One acidic side chain stands out on this target surface: an aspartate close to phenylalanines and a tyrosine. A binder that settles here has to satisfy both a negative charge and a good deal of greasy, aromatic surface. The target belongs to the glyoxalase/bleomycin resistance/dioxygenase superfamily, and the chain shown may be one domain of it.

Target sequence: MSSKTNKIFVNLPVENLDRSVEFFTQLGYTFNPQFTDENATCMIISESIFAMLLVKPYFKGFTKKEIPNTTTDSEVIVALSADTRATVDELVDNAIKAGAKITNEPSDLGFMYSRSFQDLDGHLWEIVYMDESTVDEG

The binder is a nanobody, a single antibody domain that makes contact mainly through three loops, CDR1 to CDR3. Residues are numbered sequentially along each chain.

Starting binder sequence: QVQLQESGGGLVQAGGSLRLSCKASGITVSDYVMTWYRQAPGKERELVALISTTGNTNTVDSVKGRFTISRDNVQNTVYLEMNNLKPEDTAVYYCNARNFLGMEKYWGQGTQVTVSS

Backbone model:
Amino acid sequence: MSSKTNKIFVNLPVENLDRSVEFFTQLGYTFNPQFTDENATCMIISESIFAMLLVKPYFKGFTKKEIPNTTTDSEVIVALSADTRATVDELVDNAIKAGAKITNEPSDLGFMYSRSFQDLDGHLWEIVYMDESTVDEG
Amino acid sequence: QVQLQESGGGLVQAGGSLRLSCKASGITVSDYVMTWYRQAPGKERELVALISTTGNTNTVDSVKGRFTISRDNVQNTVYLEMNNLKPEDTAVYYCNARNFLGMEKYWGQGTQVTVSS
């Protein structure tokens, strides 16, 4: 039997794990307690989408490269879907209340609505709603 | 059943060396992130060194240059070579295995290392 990919684990270095857990809890995310200790946790985004939050010493064990300085450099943008425009606003508004920074103006193309934020460690997030009824017409 | 068995601890004079072993059964060590932790009396447990599934290693600054983690896939064992030991290295040392998916985490019972001056 060969396996096929059916999950994603995005690994993100963080300065302070408890701070990050508190931040993402305010956004409504939960964490897997079996994987949680002082160095790492698994944030449950959906049934198949996870983010591993790793303190920097632990993260460095997985790579020989430097962790980028997120205050001056872009790394990656994690884009997550939302079921409605209201969900985009709720999630991003909660992120700002929890201390995230606004990075861009909202983007509203009618069929697609997105908002972005930078979390407490400078990681870039985008929350996107897409109206599926207009996508199939092309 | 998964079991991690640490060995190699003991009493050693400052400046000395020890080699800790973590023998695994029920898992294959190369499929897991293998980590050594230590806990001194009255202190929080802290990460010491790790070796990833791909063989990359990381050692915390306080022991860098003195401690080395390695893996023997034939013996299914992870080692911690500890050189130039100091009294502040005195602690119970624990072996830990965590798979990349985050759903499995196993601990050994620990081995005592005591460094006398």

The aspartate is D37. Around it lie the target's F35 and Y58, with G61 and F62 further along the site and the lysines K60 and K64 at its edge. Every structure and every outcome below is computed; none has been measured at the bench. Each variant is compared with the parent sequence, meaning the best design so far.

## Variant 1: S52R and N56S

Both mutations sit in CDR2. S52 exchanges a small polar side chain for a long, positive one, while N56 becomes the smaller serine. The model does not place the parent sequence reliably on the target, so neither residue has contacts we can trust.

The modelled interface deteriorates, and the parent sequence stays. The variant has no dependable placement either, so the contacts cannot say why.

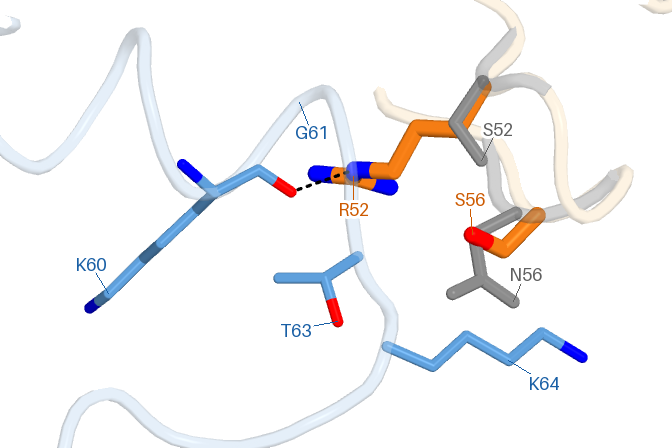
Close-up of S52R and N56S, with the old side chains in gray, the new ones in orange and target residues K60, G61, T63 and K64 in blue; the old binder is laid onto the new pose. Dashes in these pictures mark polar contacts in a single prediction; only those that persist from model to model count as bonds in the text.

## Variant 2: V33P

V33 lies in CDR1, and its partners on the target are still unknown. The mutation replaces a flexible-backbone residue with proline, whose ring restricts the chain.

V33P is predicted to be harmful, so V33 is kept. With no reliable pose before or after, a disturbed loop is only a plausible reason.

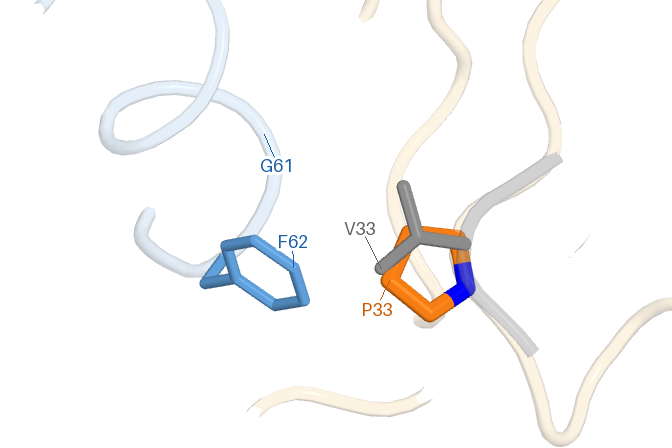
Close-up of V33P near target residues G61 and F62, with the old binder laid onto the new pose.

## Variant 3: L50A and N56Q

Here two CDR2 residues change. L50 loses most of its hydrophobic bulk, and N56 gains length while keeping its amide. Neither has an assignable contact in the parent sequence.

The pair weakens the predicted interface, and the parent sequence is unchanged. Lost greasy surface at position 50 may contribute, but the two mutations are not separated.

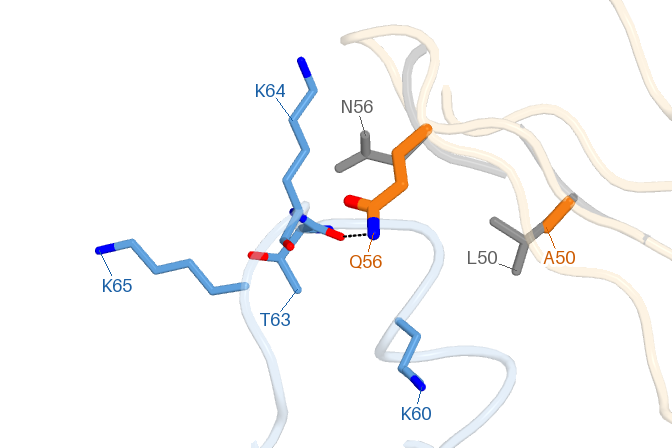
Close-up of L50A and N56Q near target residues K60, T63, K64 and K65, with the old binder laid onto the new pose.

## Variant 4: V33F and L101S

V33 in CDR1 grows into an aromatic residue, while L101 in CDR3 shrinks to a polar one. The old contacts remain unresolved.

Again the modelled interface deteriorates, and neither mutation is carried forward. The new contacts are equally uncertain, so the result cannot be assigned to either change.

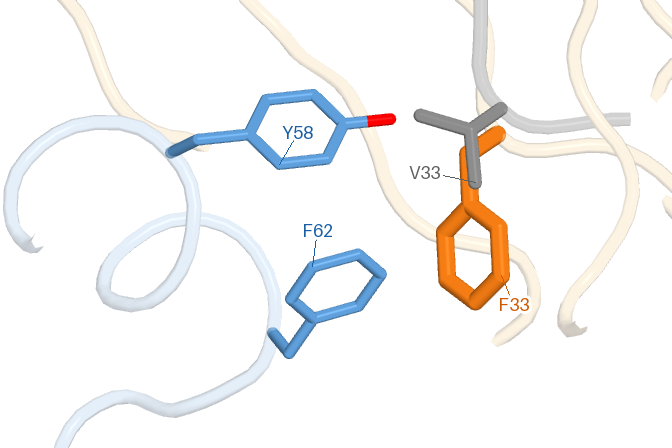
Close-up of V33F near target residues Y58 and F62.

## Variant 5: N56V and R98T

N56 in CDR2 swaps its amide for a hydrophobic side chain. R98 in CDR3 gives up its positive charge for a short, neutral threonine. What either touches in the parent sequence is not yet clear.

The combination is predicted to be harmful, and both original residues stay. Losing a positive charge near an acidic target residue could matter, though no trustworthy contact shows it.

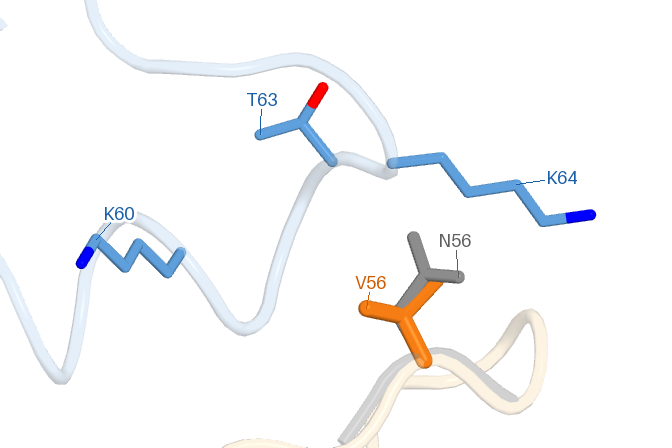
Close-up of N56V near target residues K60, T63 and K64, with the old binder laid onto the new pose.

## Variant 6: R98H and G102L

Both mutations fall in CDR3. R98 becomes histidine, a smaller ring that is often neutral, and the bare G102 receives a leucine side chain. Their starting contacts are still undefined.

This pair is predicted to be harmless: the interface is about as good as before. The parent sequence nevertheless stays as it was, and the unresolved contacts offer no explanation.

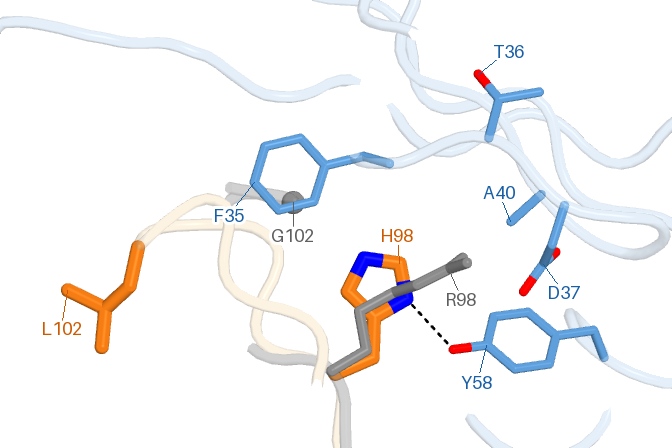
Close-up of R98H and G102L near target residues F35, T36, D37, A40 and Y58.

## Variant 7: R98K and M103L

CDR3 changes at two places. R98 becomes lysine, keeping its positive charge, and M103 becomes leucine, another hydrophobic residue. As before, the old contacts cannot be read.

The modelled interface improves, and both mutations enter the parent sequence. The binder now has a readable pose: K98 forms a salt bridge with the target's D37 and a hydrogen bond to Y58, while L103 rests against Q34 and F35. Opposite charges suit K98 and D37, but arginine was positive too, so charge alone does not explain the gain.

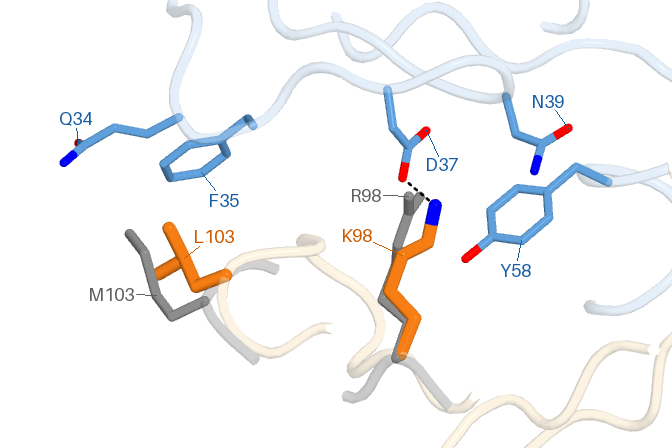
Close-up of R98K and M103L near target residues Q34, F35, D37, N39 and Y58, with the old binder laid onto the new pose.

## Variant 8: S52R

This time S52R is tested alone. In the parent sequence, the small S52 lies against the target's F62.

The mutation is predicted to be very harmful, and S52 stays. The reliable pose is lost altogether. Arginine's size and charge probably fit poorly where a small serine meets an aromatic ring.

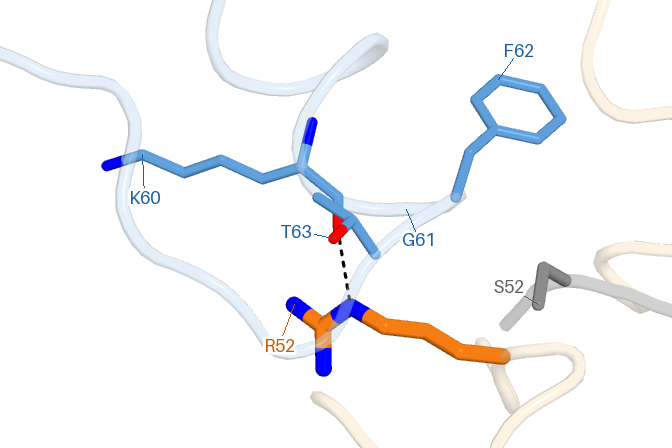
Close-up of S52R near target residues K60, G61, F62 and T63.

## Variant 9: L50I

L50 in CDR2 touches the target's Y58 and G61. Isoleucine is equally hydrophobic and has the same number of atoms, but it branches closer to the backbone.

The modelled interface improves, and I50 joins the parent sequence. It keeps both contacts and adds F62, while the binder's L47 now reaches P57. The different shape probably spreads greasy contact a little further.

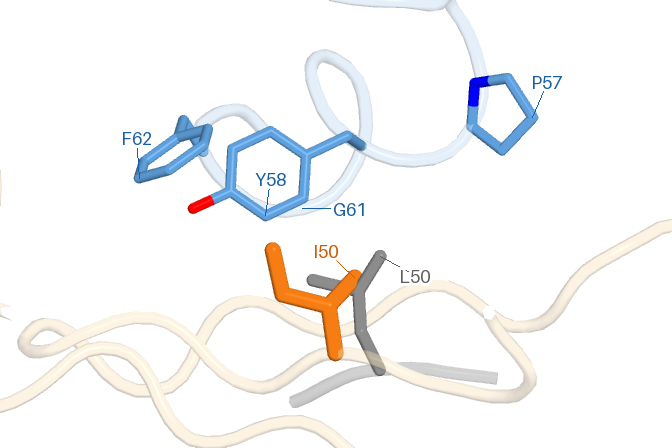
Close-up of L50I near target residues P57, Y58, G61 and F62.

## Variant 10: S52N and K98A

S52 hydrogen-bonds to the backbone of the target's G61 and lies against F62; asparagine is polar but larger. K98 holds its salt bridge with D37 and its hydrogen bond to Y58; alanine can make neither.

The predicted interface deteriorates sharply, and the parent sequence stays. No dependable pose remains. Loss of the charge pair is a likely contributor, although S52N changes at the same time.

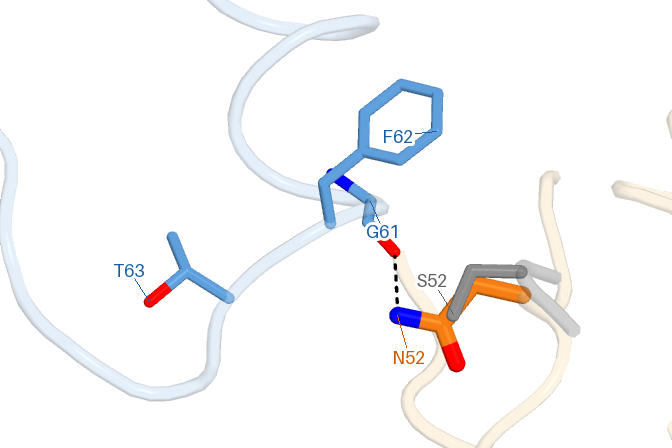
Close-up of S52N near target residues G61, F62 and T63.

## Variant 11: V33I and K98R

V33 touches the target's Y58 and F62, and isoleucine adds a little bulk. K98 bridges to D37 and bonds to Y58; arginine keeps the charge.

Together the mutations are predicted to be harmless, with no clear gain, so V33 and K98 remain. I33 keeps both aromatic neighbors. R98 keeps the salt bridge but exchanges the bond to Y58 for one to the backbone of F35. Preserved charge and greasiness probably explain the tie.

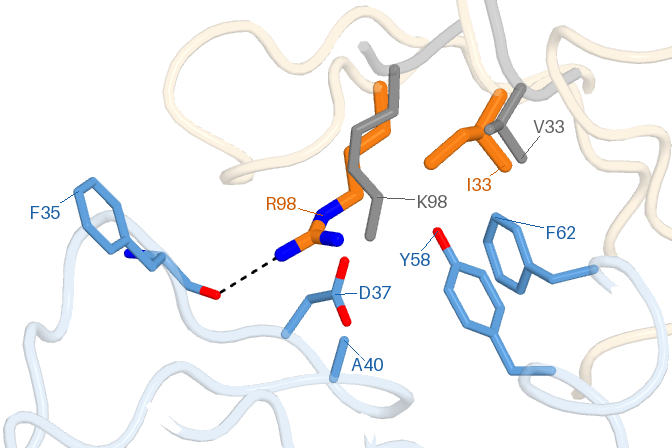
Close-up of V33I and K98R near target residues F35, D37, A40, Y58 and F62.

## Variant 12: L101F and K105S

L101 in CDR3 touches the target's F9 and F35, and it becomes aromatic. K105, also in CDR3, hydrogen-bonds to the backbone of T36, and it becomes short and neutral.

The modelled interface improves greatly, and both mutations are carried forward. F101 keeps F9 but not F35, which S105 now touches. Elsewhere, the binder's T35 gains Y58 and Y37 gains D37, while I50 and N56 lose F62. The gain may come from this wider rearrangement; the contacts do not divide the credit.

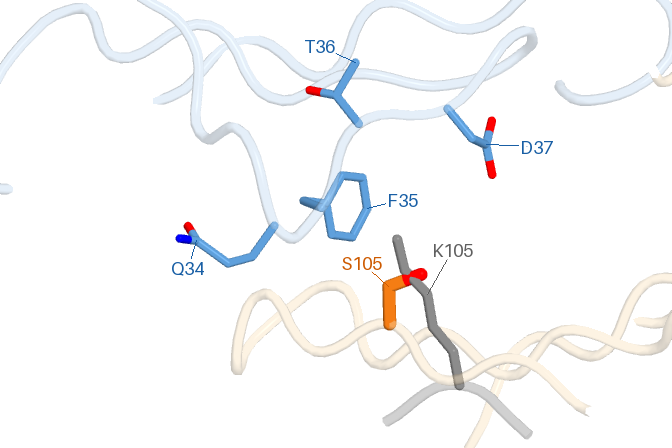
Close-up of K105S near target residues Q34, F35, T36 and D37.

## Variant 13: K98T

K98 now hydrogen-bonds to the backbone of the target's F35, touches its side chain, and keeps the salt bridge with D37. Threonine is shorter and uncharged. It is the only mutation here.

It is predicted to be very harmful, and K98 stays. T98 still touches F35, but the salt bridge and hydrogen bond are gone. I50 gains F62, which evidently does not compensate. The missing charge is the likeliest reason.

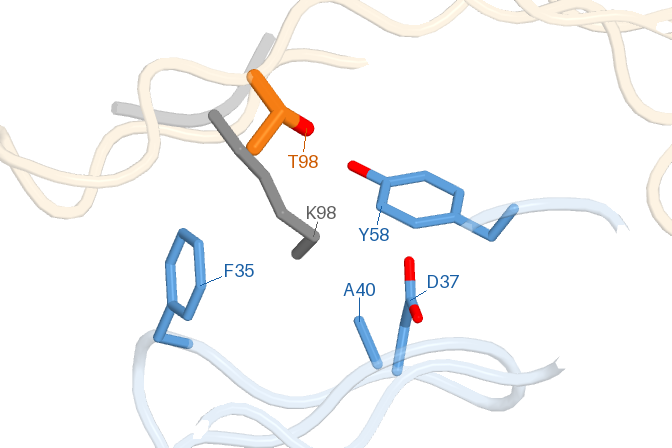
Close-up of K98T near target residues F35, D37, A40 and Y58.

## Variant 14: N58D and L103Y

N58 in CDR2 hydrogen-bonds to the backbone of the target's P57 and lies along K60; aspartate makes it acidic. L103 in CDR3 nestles against F35 and C42; tyrosine is larger and carries a hydroxyl.

The modelled interface deteriorates severely, and neither mutation is kept. D58 has only faint contact with K60 and G61. Y103 reaches N32 and F50 but loses F35. The lost contacts may matter, but the pair leaves their shares unknown.

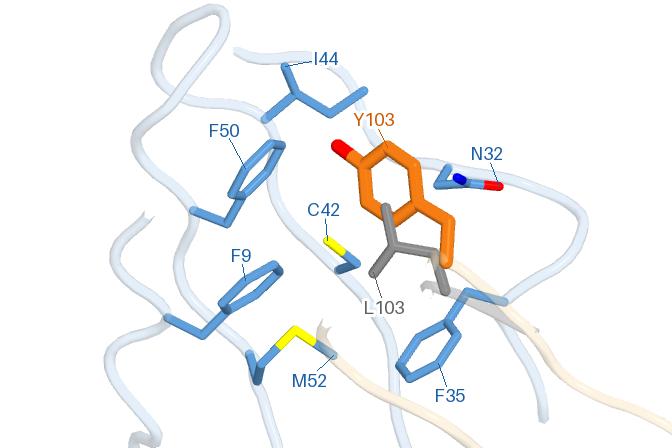
Close-up of L103Y near target residues F9, N32, F35, C42, I44, F50 and M52.

## Variant 15: F100I and E104W

F100 in CDR3 meets the target's F35, M52, L54, Y58 and F62; isoleucine is hydrophobic but has no ring. E104 only grazes F35, and it becomes a large tryptophan.

This pair is predicted to be very harmful, so F100 and E104 stay. I100 has no lasting contact with the target, W104 finds Q34, and L103 loses F35 and C42. The lost aromatic ring is a plausible cause, but W104 could also be disruptive.

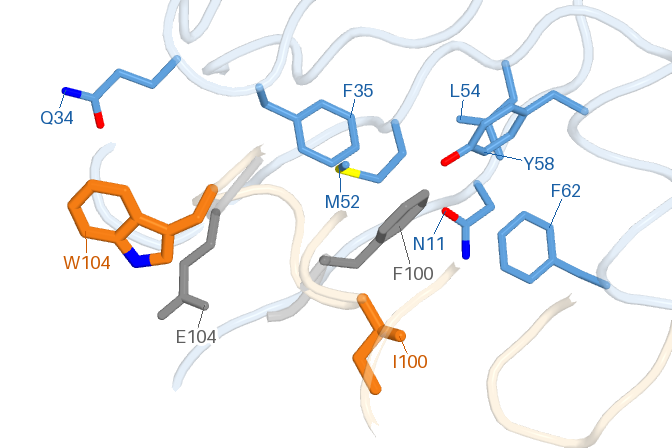
Close-up of F100I and E104W near target residues N11, Q34, F35, M52, L54, Y58 and F62.

## Variant 16: I50V and N96G

I50 touches the target's Y58 and G61; valine is slightly smaller. N96 in CDR3 makes only slight contact with D37, and glycine removes its side chain.

The predicted interface deteriorates greatly, and the parent sequence holds. V50 keeps Y58 but loses G61, G96 touches nothing lasting, and N56 shifts its hydrogen bond from the backbone of G61 to that of F62. These modest changes do not fully explain so large a drop.

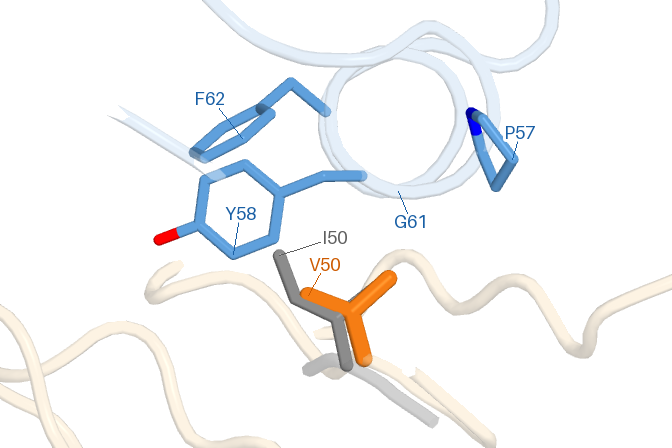
Close-up of I50V near target residues P57, Y58, G61 and F62.

## Variant 17: K98T and L103F

K98 has its salt bridge to D37 and its contacts with F35. L103 touches F35 and C42. Threonine removes the charge, while phenylalanine adds an aromatic ring.

Together they are predicted to be very harmful, and neither is carried forward. F103 gains F9, F50 and a hydrogen bond from its backbone to Q34, yet T98 merely skims F35 and Y58. Loss of the positive charge again fits the result; L103F alone remains untested.

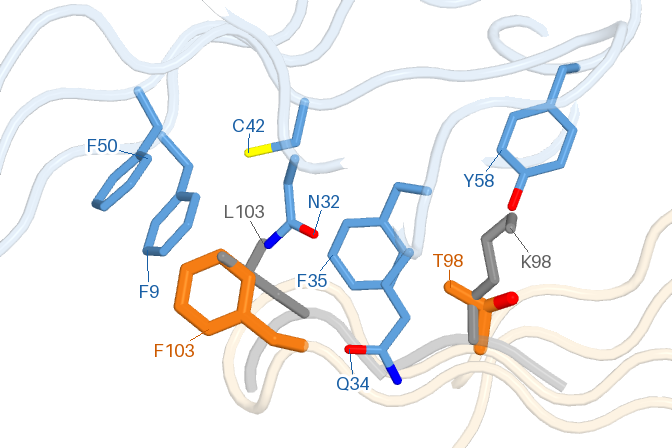
Close-up of K98T and L103F near target residues F9, N32, Q34, F35, C42, F50 and Y58.

## Variant 18: S52Y and N56Q

S52 lies against the target's F62, and tyrosine is far bulkier. N56 hydrogen-bonds to the backbone of G61 and touches K64; glutamine is one carbon longer.

The modelled interface deteriorates drastically, and both old residues stay. The reliable pose disappears. Extra size in this part of CDR2 is the probable problem, though the pair does not show which residue matters more.

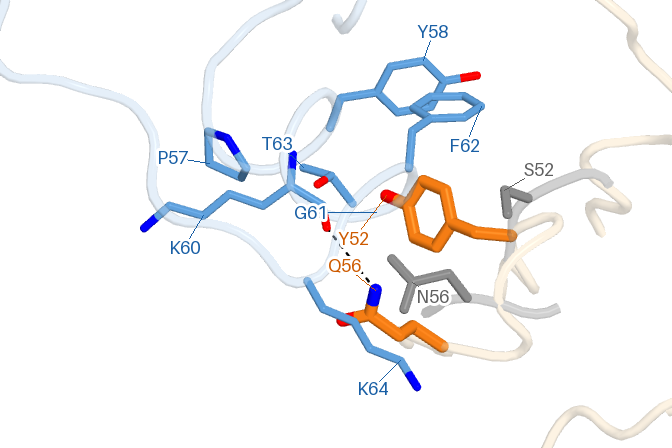
Close-up of S52Y and N56Q near target residues P57, Y58, K60, G61, F62, T63 and K64.

## What this target wants from a binder

The best design overall is the parent sequence from variant 12. It differs from the start by L50I, R98K, L101F, M103L and K105S, and its interface is predicted with confidence to be far better.

Final binder sequence: QVQLQESGGGLVQAGGSLRLSCKASGITVSDYVMTWYRQAPGKERELVAIISTTGNTNTVDSVKGRFTISRDNVQNTVYLEMNNLKPEDTAVYYCNAKNFFGLESYWGQGTQVTVSS

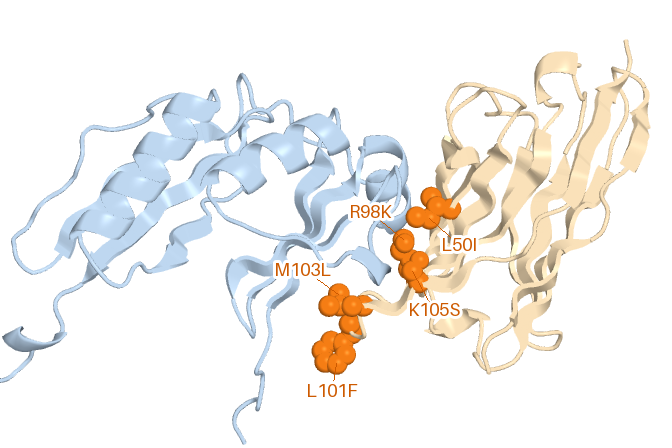
The whole final complex, with the target in pale blue, the binder in pale orange and the side chains that differ from the start as orange spheres.

The predictions favor a positive side chain at binder position 98, facing the target's D37. Lysine serves, arginine looks equivalent in a paired test, and threonine alone is very harmful. Position 52 favors a small serine beside F62: arginine fails alone, and asparagine and tyrosine fail in pairs.

Position 50 favors a branched hydrophobic residue, with isoleucine better than leucine; alanine and valine do poorly, but only in company. At position 33, valine or isoleucine suits Y58 and F62, whereas proline is best avoided.

In CDR3, the predictions favor F100 against the aromatic cluster, F101 near F9 and leucine at 103 by F35 and C42, though every test of these came in a pair. N56 and N58 appear to use their side chains to hold the target's backbone; replacements at both accompany losses, never in isolation. The model also pairs the binder's R45 with E38, a contact no variant tests.